# Minibinder design against a Streptomyces core-binding (CB) domain-containing protein

Target sequence: MPYDRWHKSRPKDGESTCKEHGKVPTRDHGTGKRWQARWRNREDVQQTELFRTEVEARRHETKMRSGVDDGSYINPRAGEVRVSELALTWLKGHEHKNPRTYRRHKERILLHVVTTAVGKMRVKDVNASSLLDWLHDRRRLLESSTLRLVFDNLRAVFDLAVDDSLIPKNPCLAKSVQDAKPKR

Starting minibinder: QSFSEEDRDKIMDILEALAIALVKAMDRKDESGSEEDQEEVERLEKLLQKVQKIYMEYQKANAQ

A model of the two together, with the target as the first chain:
């Protein structure tokens, strides 16, 4: 059950109730978001998040508890990282490799992912339509073989997002995106 | 018409630094909501796009 921040859970007998809700208020009554969702992560640490309504908070608790139970837990703020940030992290992981390969990865990522509209999006917000728009835009600038290499790099960035539990599924794998990707 | 390898590396370093600065500015703007922070985001976006466009134009003109 979500926690009601605006009212006491265990009021003493004889305490005055608020007119709006008929419950004994706390000092936080009427301030901020009323409902606190509460759940425990896989490390048995209590997590919390505030919501305006009880329904939103209860839905979030159910989602988080279900994910923890079946091992598909996703941190509720995980997908708020930007694609550009994740792409730069991915690129850093290649820094110790062959210098020529690293330079090519860096060029592709910086020119066609990080500095583009998709790079500004939060990872959780990227869908098939976003990727189709990105492919259409880049196709105007790049030969098919080069665009495929860039697409493969972006897919690897979203694979990292899945590996780090930032999103549940790689959006590059959508059928419409797979059908639209350039041939090798 | 074409860049030397040293020039390419310098431009790539500039693009990376601008991209990092832009991300930080976008996060500050999301936190503060101020017009000053929004103006900085717009300034960095314009500068980044200008550098990117210049690099891509030279890259297209590059003879192998």
């Amino acid at each position: 059950m979500p926690y009601d921040r605006w009212h006491k859970s265990r009021p003493k007998d004889g305490e005055s109730t608020c007119k709006e809700h008929g419950k004994v208020p706390t000092r936080d009554h009427g301030t901020g978001k009323r409902w606190q969702a509460r759940w425990r992560n896989r490390e048995d640490v209590q997590q919390t998040e505030l919501f305006r309504t009880e329904v939103e908070a209860r839905r979030h608790e159910t989602k988080m508890r279900s994910g923890v139970d079946d091992g598909s837990y996703i941190n509720p703020r995980a997908g708020e990282v930007r694609v550009s940030e994740l792409a730069l992290t991915w690129l850093k992981g290649h820094e110790h490799k062959n210098p020529r390969t690293y330079r090519r990865h860096k060029e592709r990522i910086l020119l066609h992912v990080v500095t583009t509209a998709v790079g500004k999006m939060r990872v959780k917000d990227v869908n098939a339509s976003s990727l189709l728009d990105w492919l259409h835009d880049r196709r105007r600038l790049l030969e098919s073989s080069t665009l495929r290499l860039v697409f493969d790099n972006l897919r690897a960035v979203f694979d990292l997002a899945v590996d780090d539990s930032l999103i549940p599924k790689n959006p590059c794998l959508a059928k419409s995106v797979q059908d639209a990707k350039p041939k090798r | 018409q074409s860049f030397s390898e040293e020039d390419r590396d310098k431009i790539m370093d500039i693009l990376e630094a601008l991209a990092i600065a832009l991300v930080k500015a976008m996060d500050r703007k999301d936190e503060s909501g101020s017009e000053e922070d929004q103006e900085e985001v717009e300034r960095l976006e314009k500068l980044l796009q200008k550098v990117q466009k210049i690099y891509m134009e030279y890259q297209k003109a590059n003879a192998q």

All structures and effects on binding described here were computed, and none was measured in an experiment.

## 1. V23I

V23I was predicted to improve binding over the starting design. In the binder's first helix, Val23 had rested against the target's Glu85, and isoleucine, one carbon larger, reached Ser84 as well. The binder's Met56, in the second helix, also gained contact with the target's Leu111. Either addition may have helped, and this became the best design so far.

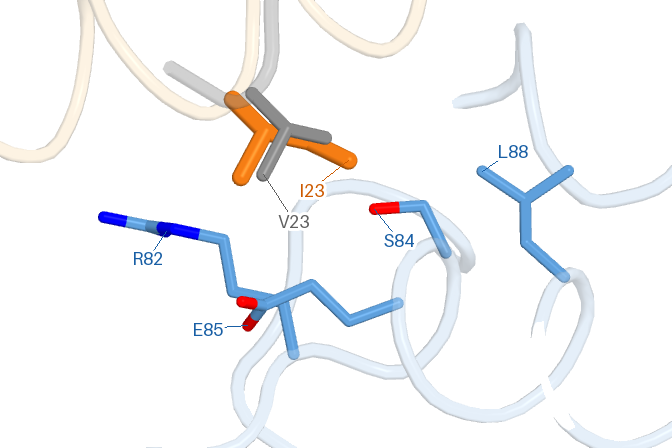
V23I beside the target's Arg82, Ser84, Glu85 and Leu88, with the old side chain gray, the new one orange and target residues blue. These views use one predicted model apiece and draw its polar contacts as dashes; the text counts only contacts that most of the models share.

## 2. E16F + D27E

Predicted affinity fell with E16F + D27E. In the first helix, Phe16 lay against the target's Leu88, Lys106 and Leu110 but could not form the salt bridge that Glu16 had made with Lys106. Glu27 lost the salt bridges of Asp27 to the target's Arg82 and Arg122 while staying near the like charge of Glu85. The binder's Met26 also left the target's Lys120. Lost charge pairing was a plausible cause, though neither mutation could be blamed alone, and both were dropped.

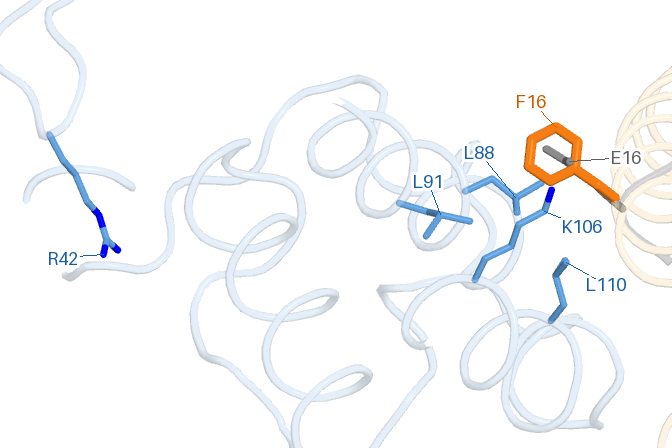
E16F with the target's Arg42, Leu88, Leu91, Lys106 and Leu110.

## 3. M12R + I23R

The modelled interface deteriorated sharply with M12R + I23R. The binder's Met12 had nestled among the target's Lys106, Glu107, Leu110 and Leu111, and Ile23 had covered Ser84 and Glu85. With both arginines present, the binder could not be placed reliably, so there were no new contacts to interpret. Long cationic side chains may have been a poor fit beside the target's leucines and basic residues, but their separate effects were unknown. The pair was discarded.

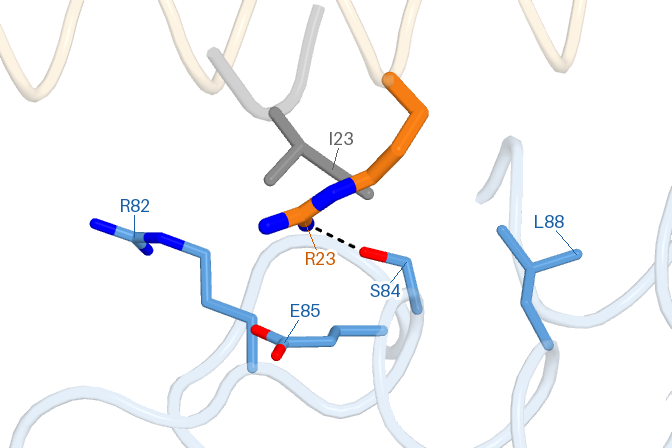
I23R with the target's Arg82, Ser84, Glu85 and Leu88.

## 4. E5D

E5D left predicted affinity essentially unchanged. Near the start of the binder's first helix, aspartate lay against the target's Arg103 and formed a salt bridge with it, just as glutamate had. The shorter acid apparently reached far enough, but the best design so far kept Glu5.

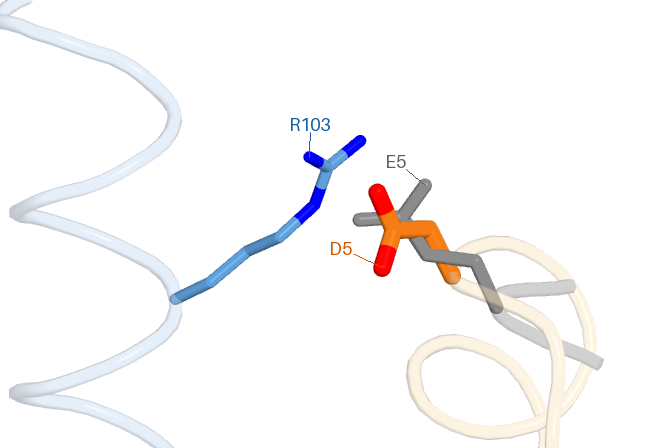
E5D next to the target's Arg103.

## 5. D27Q

D27Q was expected to bind about as well as the best design so far. The binder gave up its salt bridges from position 27 to the target's Arg82 and Arg122, but the neutral amide replaced an unfavorable approach to Glu85 with a hydrogen bond. The binder's Glu16 also settled against the target's Lys106. These gains and losses may have cancelled, and Asp27 stayed.

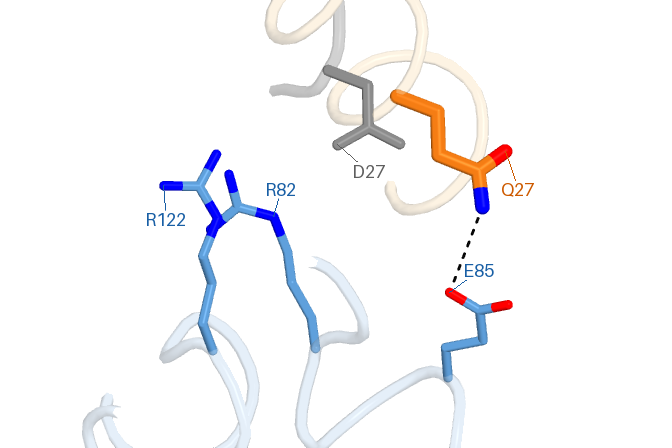
D27Q among the target's Arg82, Glu85 and Arg122.

## 6. E16Q

The modelled interface held steady with E16Q. The binder's Gln16 hydrogen-bonded to the target's Lys106 in place of the salt bridge, kept contact with Leu110 and added Leu88. This suggested that a side chain of glutamate's length with a polar tip could serve here without a charge. The mutation was not carried forward.

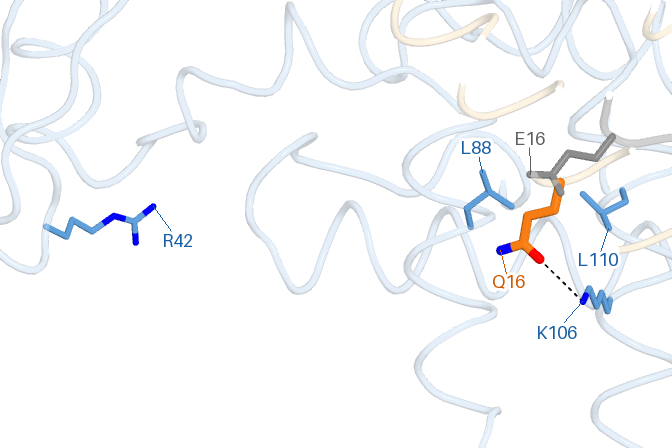
E16Q with the target's Arg42, Leu88, Lys106 and Leu110.

## 7. E16D

E16D was predicted to impair binding. Despite keeping the charge, the binder's Asp16 made no salt bridge to the target's Lys106 and only grazed Leu88 and Leu110. The binder shifted on the target, and its Met56 lost a contact with the target's His112. Set beside the glutamine result, this implied that reach mattered more than charge at position 16. Glu16 was retained.

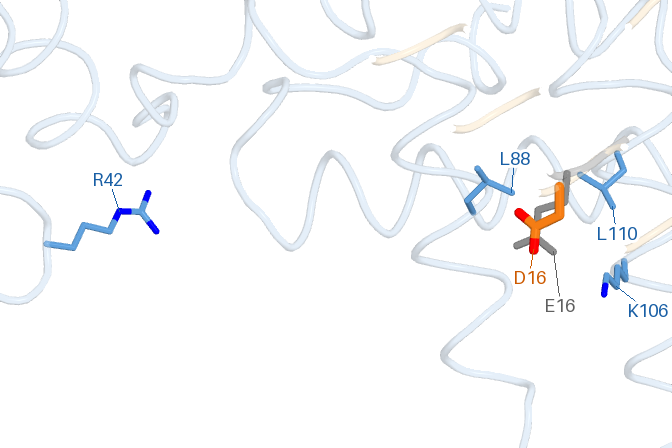
E16D with the target's Arg42, Leu88, Lys106 and Leu110.

## 8. E5M

E5M made little difference to predicted binding. The binder's Met5 still lay along the target's Arg103, though it could form no salt bridge. That charge pair therefore seemed dispensable, perhaps because the binder's nearby Asp9 could also pair with Arg103. Methionine was not adopted.

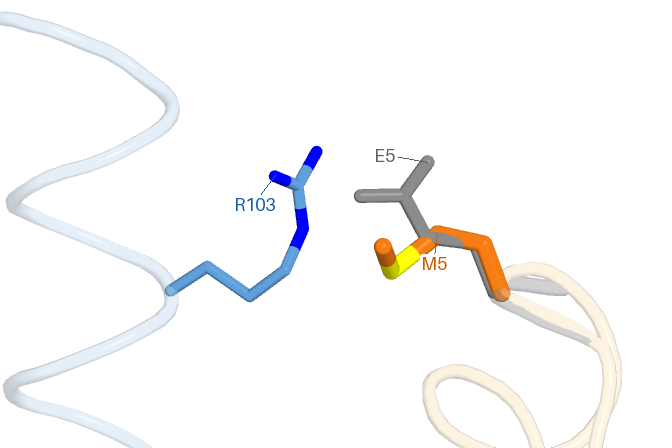
E5M beside the target's Arg103.

## 9. Q52E

Predicted affinity stayed about level with Q52E. In the binder's second helix, Gln52 had hydrogen-bonded to the target's Leu111 backbone and to Thr115, against which it also rested. Glutamate kept only the hydrogen bond to Thr115, consistent with its lack of an amide group to donate to a backbone carbonyl. The binder's Met56 also lost the target's His112. The contacts did not explain why these losses cost so little, and Gln52 stayed.

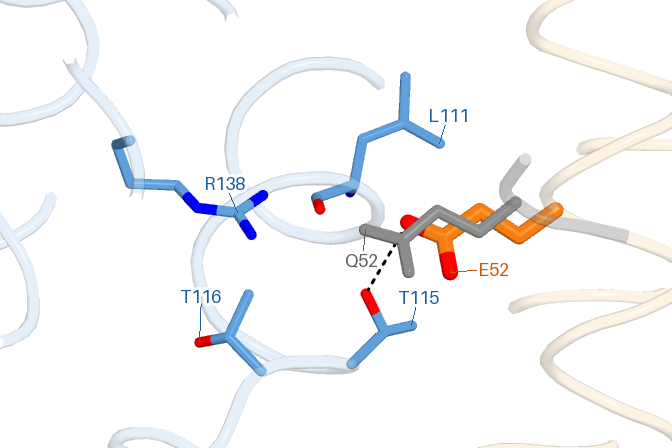
Q52E with the target's Leu111, Thr115, Thr116 and Arg138.

## 10. I23A

I23A was expected to be neither a stronger nor a weaker binder. Ala23 still touched the target's Glu85 but no longer Ser84, while the binder's Ile20 gained contact with the target's Leu88, and its Leu22 with the target's Lys120. These neighbors may have compensated for the smaller side chain. Since alanine matched isoleucine, size alone could not account for the earlier gain over valine. The best design so far kept Ile23.

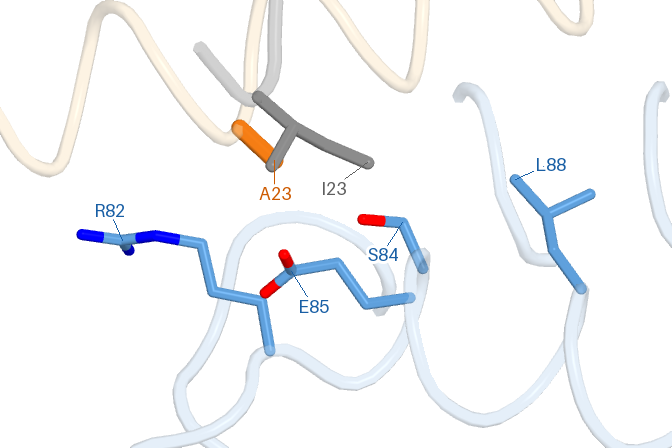
I23A with the target's Arg82, Ser84, Glu85 and Leu88.

## 11. Q59N

Q59N had no appreciable effect on the modelled interface. Near the end of the binder's second helix, Gln59 had hydrogen-bonded to the target's Glu107, whereas the shorter asparagine found no lasting partner. The binder's Met56 also came away from the target's Leu111. The hydrogen bond appeared to contribute little, and the mutation was set aside.

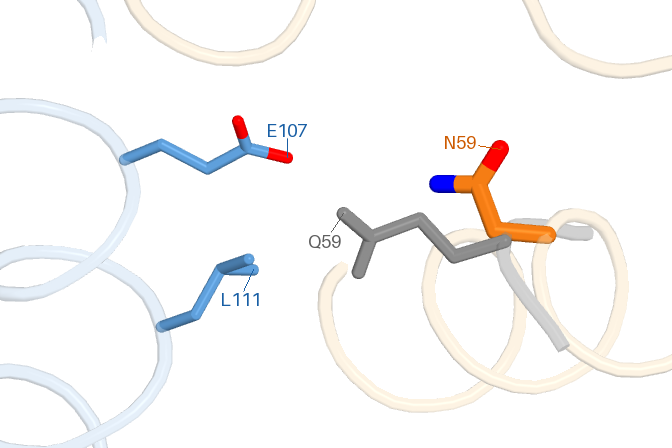
Q59N near the target's Glu107 and Leu111.

## 12. Q59S

With Q59S, predicted binding again remained much the same. Serine made no persistent contact with the target, so the bond to its Glu107 disappeared, as did the contact between the binder's Met56 and the target's Leu111. Both shorter polar residues were thus tolerated, possibly because water competes well for hydrogen bonds at the edge of an interface. Gln59 was kept.

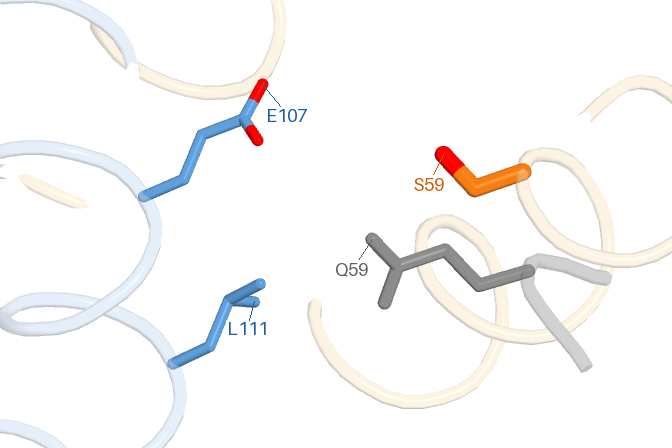
Q59S near the target's Glu107 and Leu111.

## 13. K24S

K24S was predicted to be neutral for binding. Neither lysine nor serine at this position in the binder's first helix engaged the target consistently, which probably explained why removing the positive charge mattered so little. The best design so far still differed from the start only by V23I.

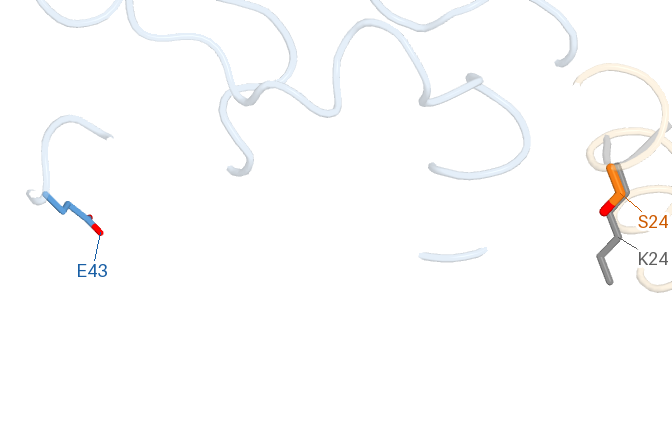
K24S with the target's Glu43.

## 14. M12L

Predicted affinity rose with M12L. The binder's Leu12 kept methionine's contacts with the target's Lys106, Glu107 and Leu110 but no longer reached Leu111, and the binder's Glu16 gained packing against Lys106. Leucine is branched, less flexible than methionine and well suited to a helix, so it may have fitted this patch with less loss of freedom. The design carrying M12L and V23I became the best design so far.

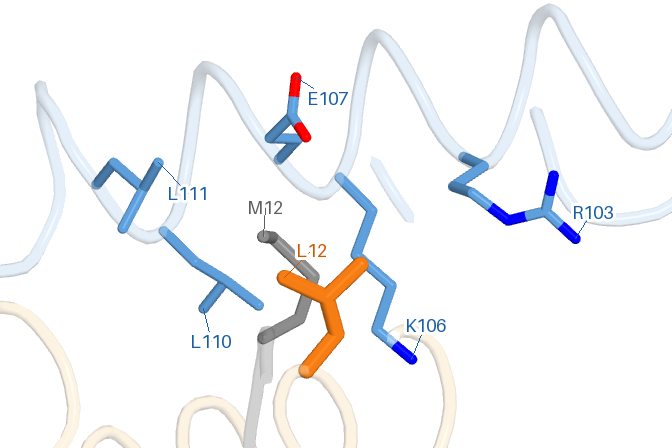
M12L among the target's Arg103, Lys106, Glu107, Leu110 and Leu111.

## 15. M26F

M26F was expected to be a weaker binder. Late in the first helix, Phe26 lay against the target's Arg82 and Lys120, as methionine had. Elsewhere, however, the binder's Leu15 lost the target's Leu110, its Asp27 lost the salt bridge to Arg122, and its Glu45 no longer rested on Lys120. The rigid ring may have disturbed an arrangement that flexible methionine accommodated. Met26 was retained.

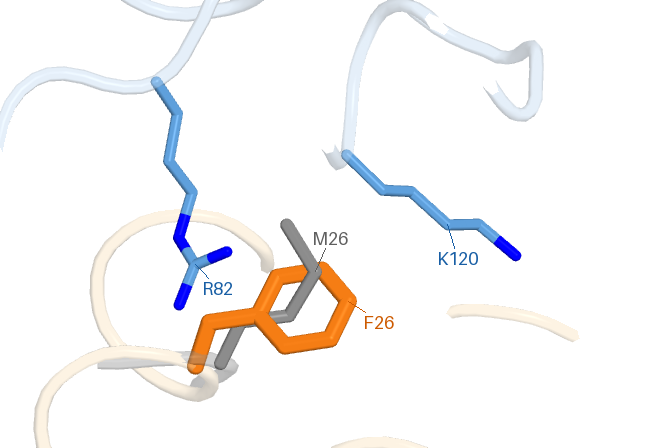
M26F with the target's Arg82 and Lys120.

## 16. M56D

The modelled interface deteriorated with M56D. The binder's Met56 had covered the target's Leu111, while aspartate made no stable contact. Packing was also lost between the binder's Leu15, Glu45 and Gln52 and the target's Leu110, Lys120 and Leu111, respectively. The Met56 contact had vanished harmlessly in the position 59 designs, so the cost here probably also came from placing a charged, helix-weakening residue by a hydrophobic patch. The mutation was rejected.

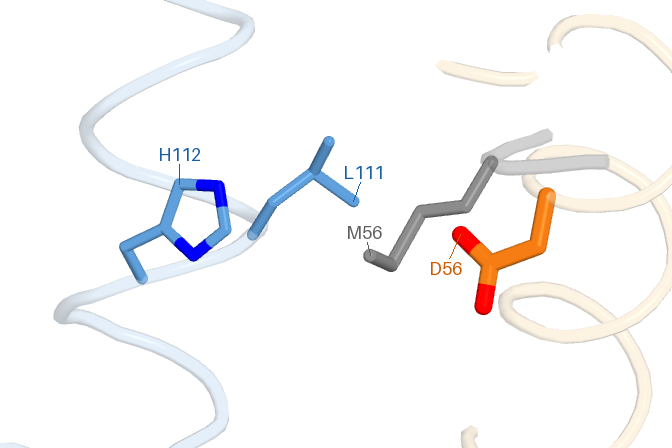
M56D near the target's Leu111 and His112.

## 17. E16G

Predicted affinity fell steeply with E16G. Glycine removed the binder's salt bridge and packing with the target's Lys106 and left only a glancing contact with Leu110. The binder's Leu15 lost Leu110 too. This reinforced the apparent need for a long side chain at position 16, although glycine may also have destabilized the middle of the helix. Glu16 stayed.

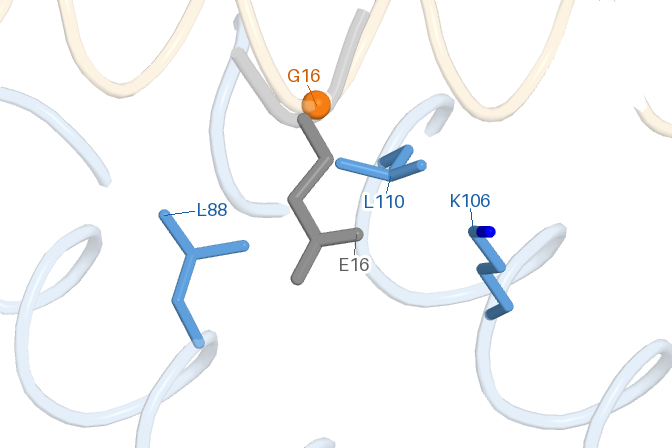
E16G with the target's Leu88, Lys106 and Leu110.

## 18. E5D + I20A

E5D + I20A was predicted to improve binding. The binder's Asp5 kept the salt bridge to the target's Arg103 and added packing against it, while Ala20, like Ile20, only brushed the target's Leu88. The binder's Leu12 gained contact with Arg103, although its Glu16 and Glu45 lost packing against the target's Lys106 and Lys120, respectively. A small side chain at position 20 may have let the first helix settle differently. However, E5D alone had been neutral only in an earlier background and I20A was never tried alone, so the gain belonged to the pair. Both mutations were kept.

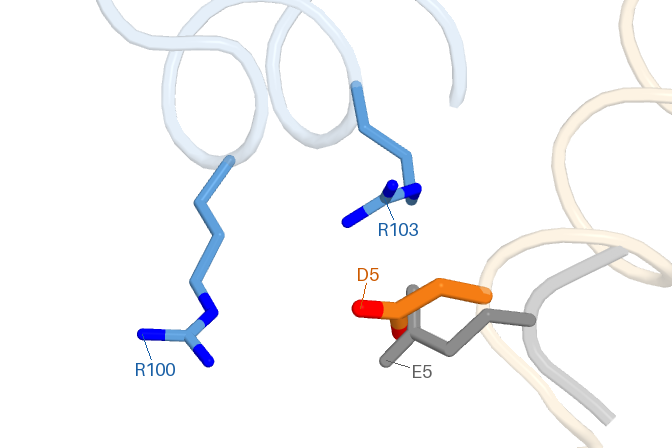
E5D with the target's Arg100 and Arg103.

## The final design

The best design overall carried E5D + M12L + I20A + V23I. It was expected to be a much stronger binder than the starting design, and its interface was modelled with confidence.

Final sequence: QSFSDEDRDKILDILEALAAALIKAMDRKDESGSEEDQEEVERLEKLLQKVQKIYMEYQKANAQ

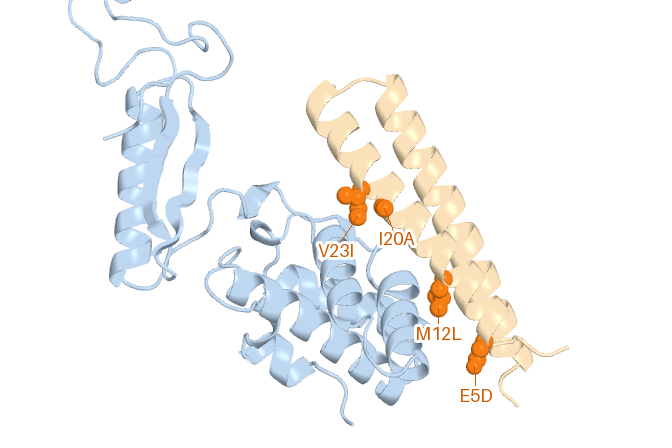
The whole final complex, with the target pale blue, the binder pale orange and the side chains that differ from the start shown as orange spheres.

## What this target wants from a binder

The predictions favored a hydrophobic center against the target's Leu110 and Leu111, supplied by the binder's Leu12, Leu15, Tyr55 and Met56. Leucine was preferred to methionine at position 12, and methionine to aspartate at 56. Binder position 16 called for a long side chain with a polar tip, glutamate or glutamine, able to lie on the target's Leu110 and bond to Lys106. Farther along the helix, the predictions favored isoleucine or alanine at 23, by the target's Glu85, and flexible methionine at 26, against Arg82 and Lys120. Alanine at 20 was favorable in combination with Asp5.

Around this center, binder acids met the target's basic residues: Asp5 and Asp9 at Arg103, Asp13 at Lys106, Asp27 and Asp30 at Arg82 and Arg122, and Glu45 at Lys120. The charges at 5 and 27 could each be removed with little predicted effect, while those at 9, 13, 30 and 45 went untested, as did Leu15 and Tyr55. Binder positions 24, 52 and 59 tolerated the polar replacements tried.

The predictions argued against shortening position 16 to aspartate or glycine, placing phenylalanine at 26 or aspartate at 56, and combining Phe16 with Glu27 or Arg12 with Arg23.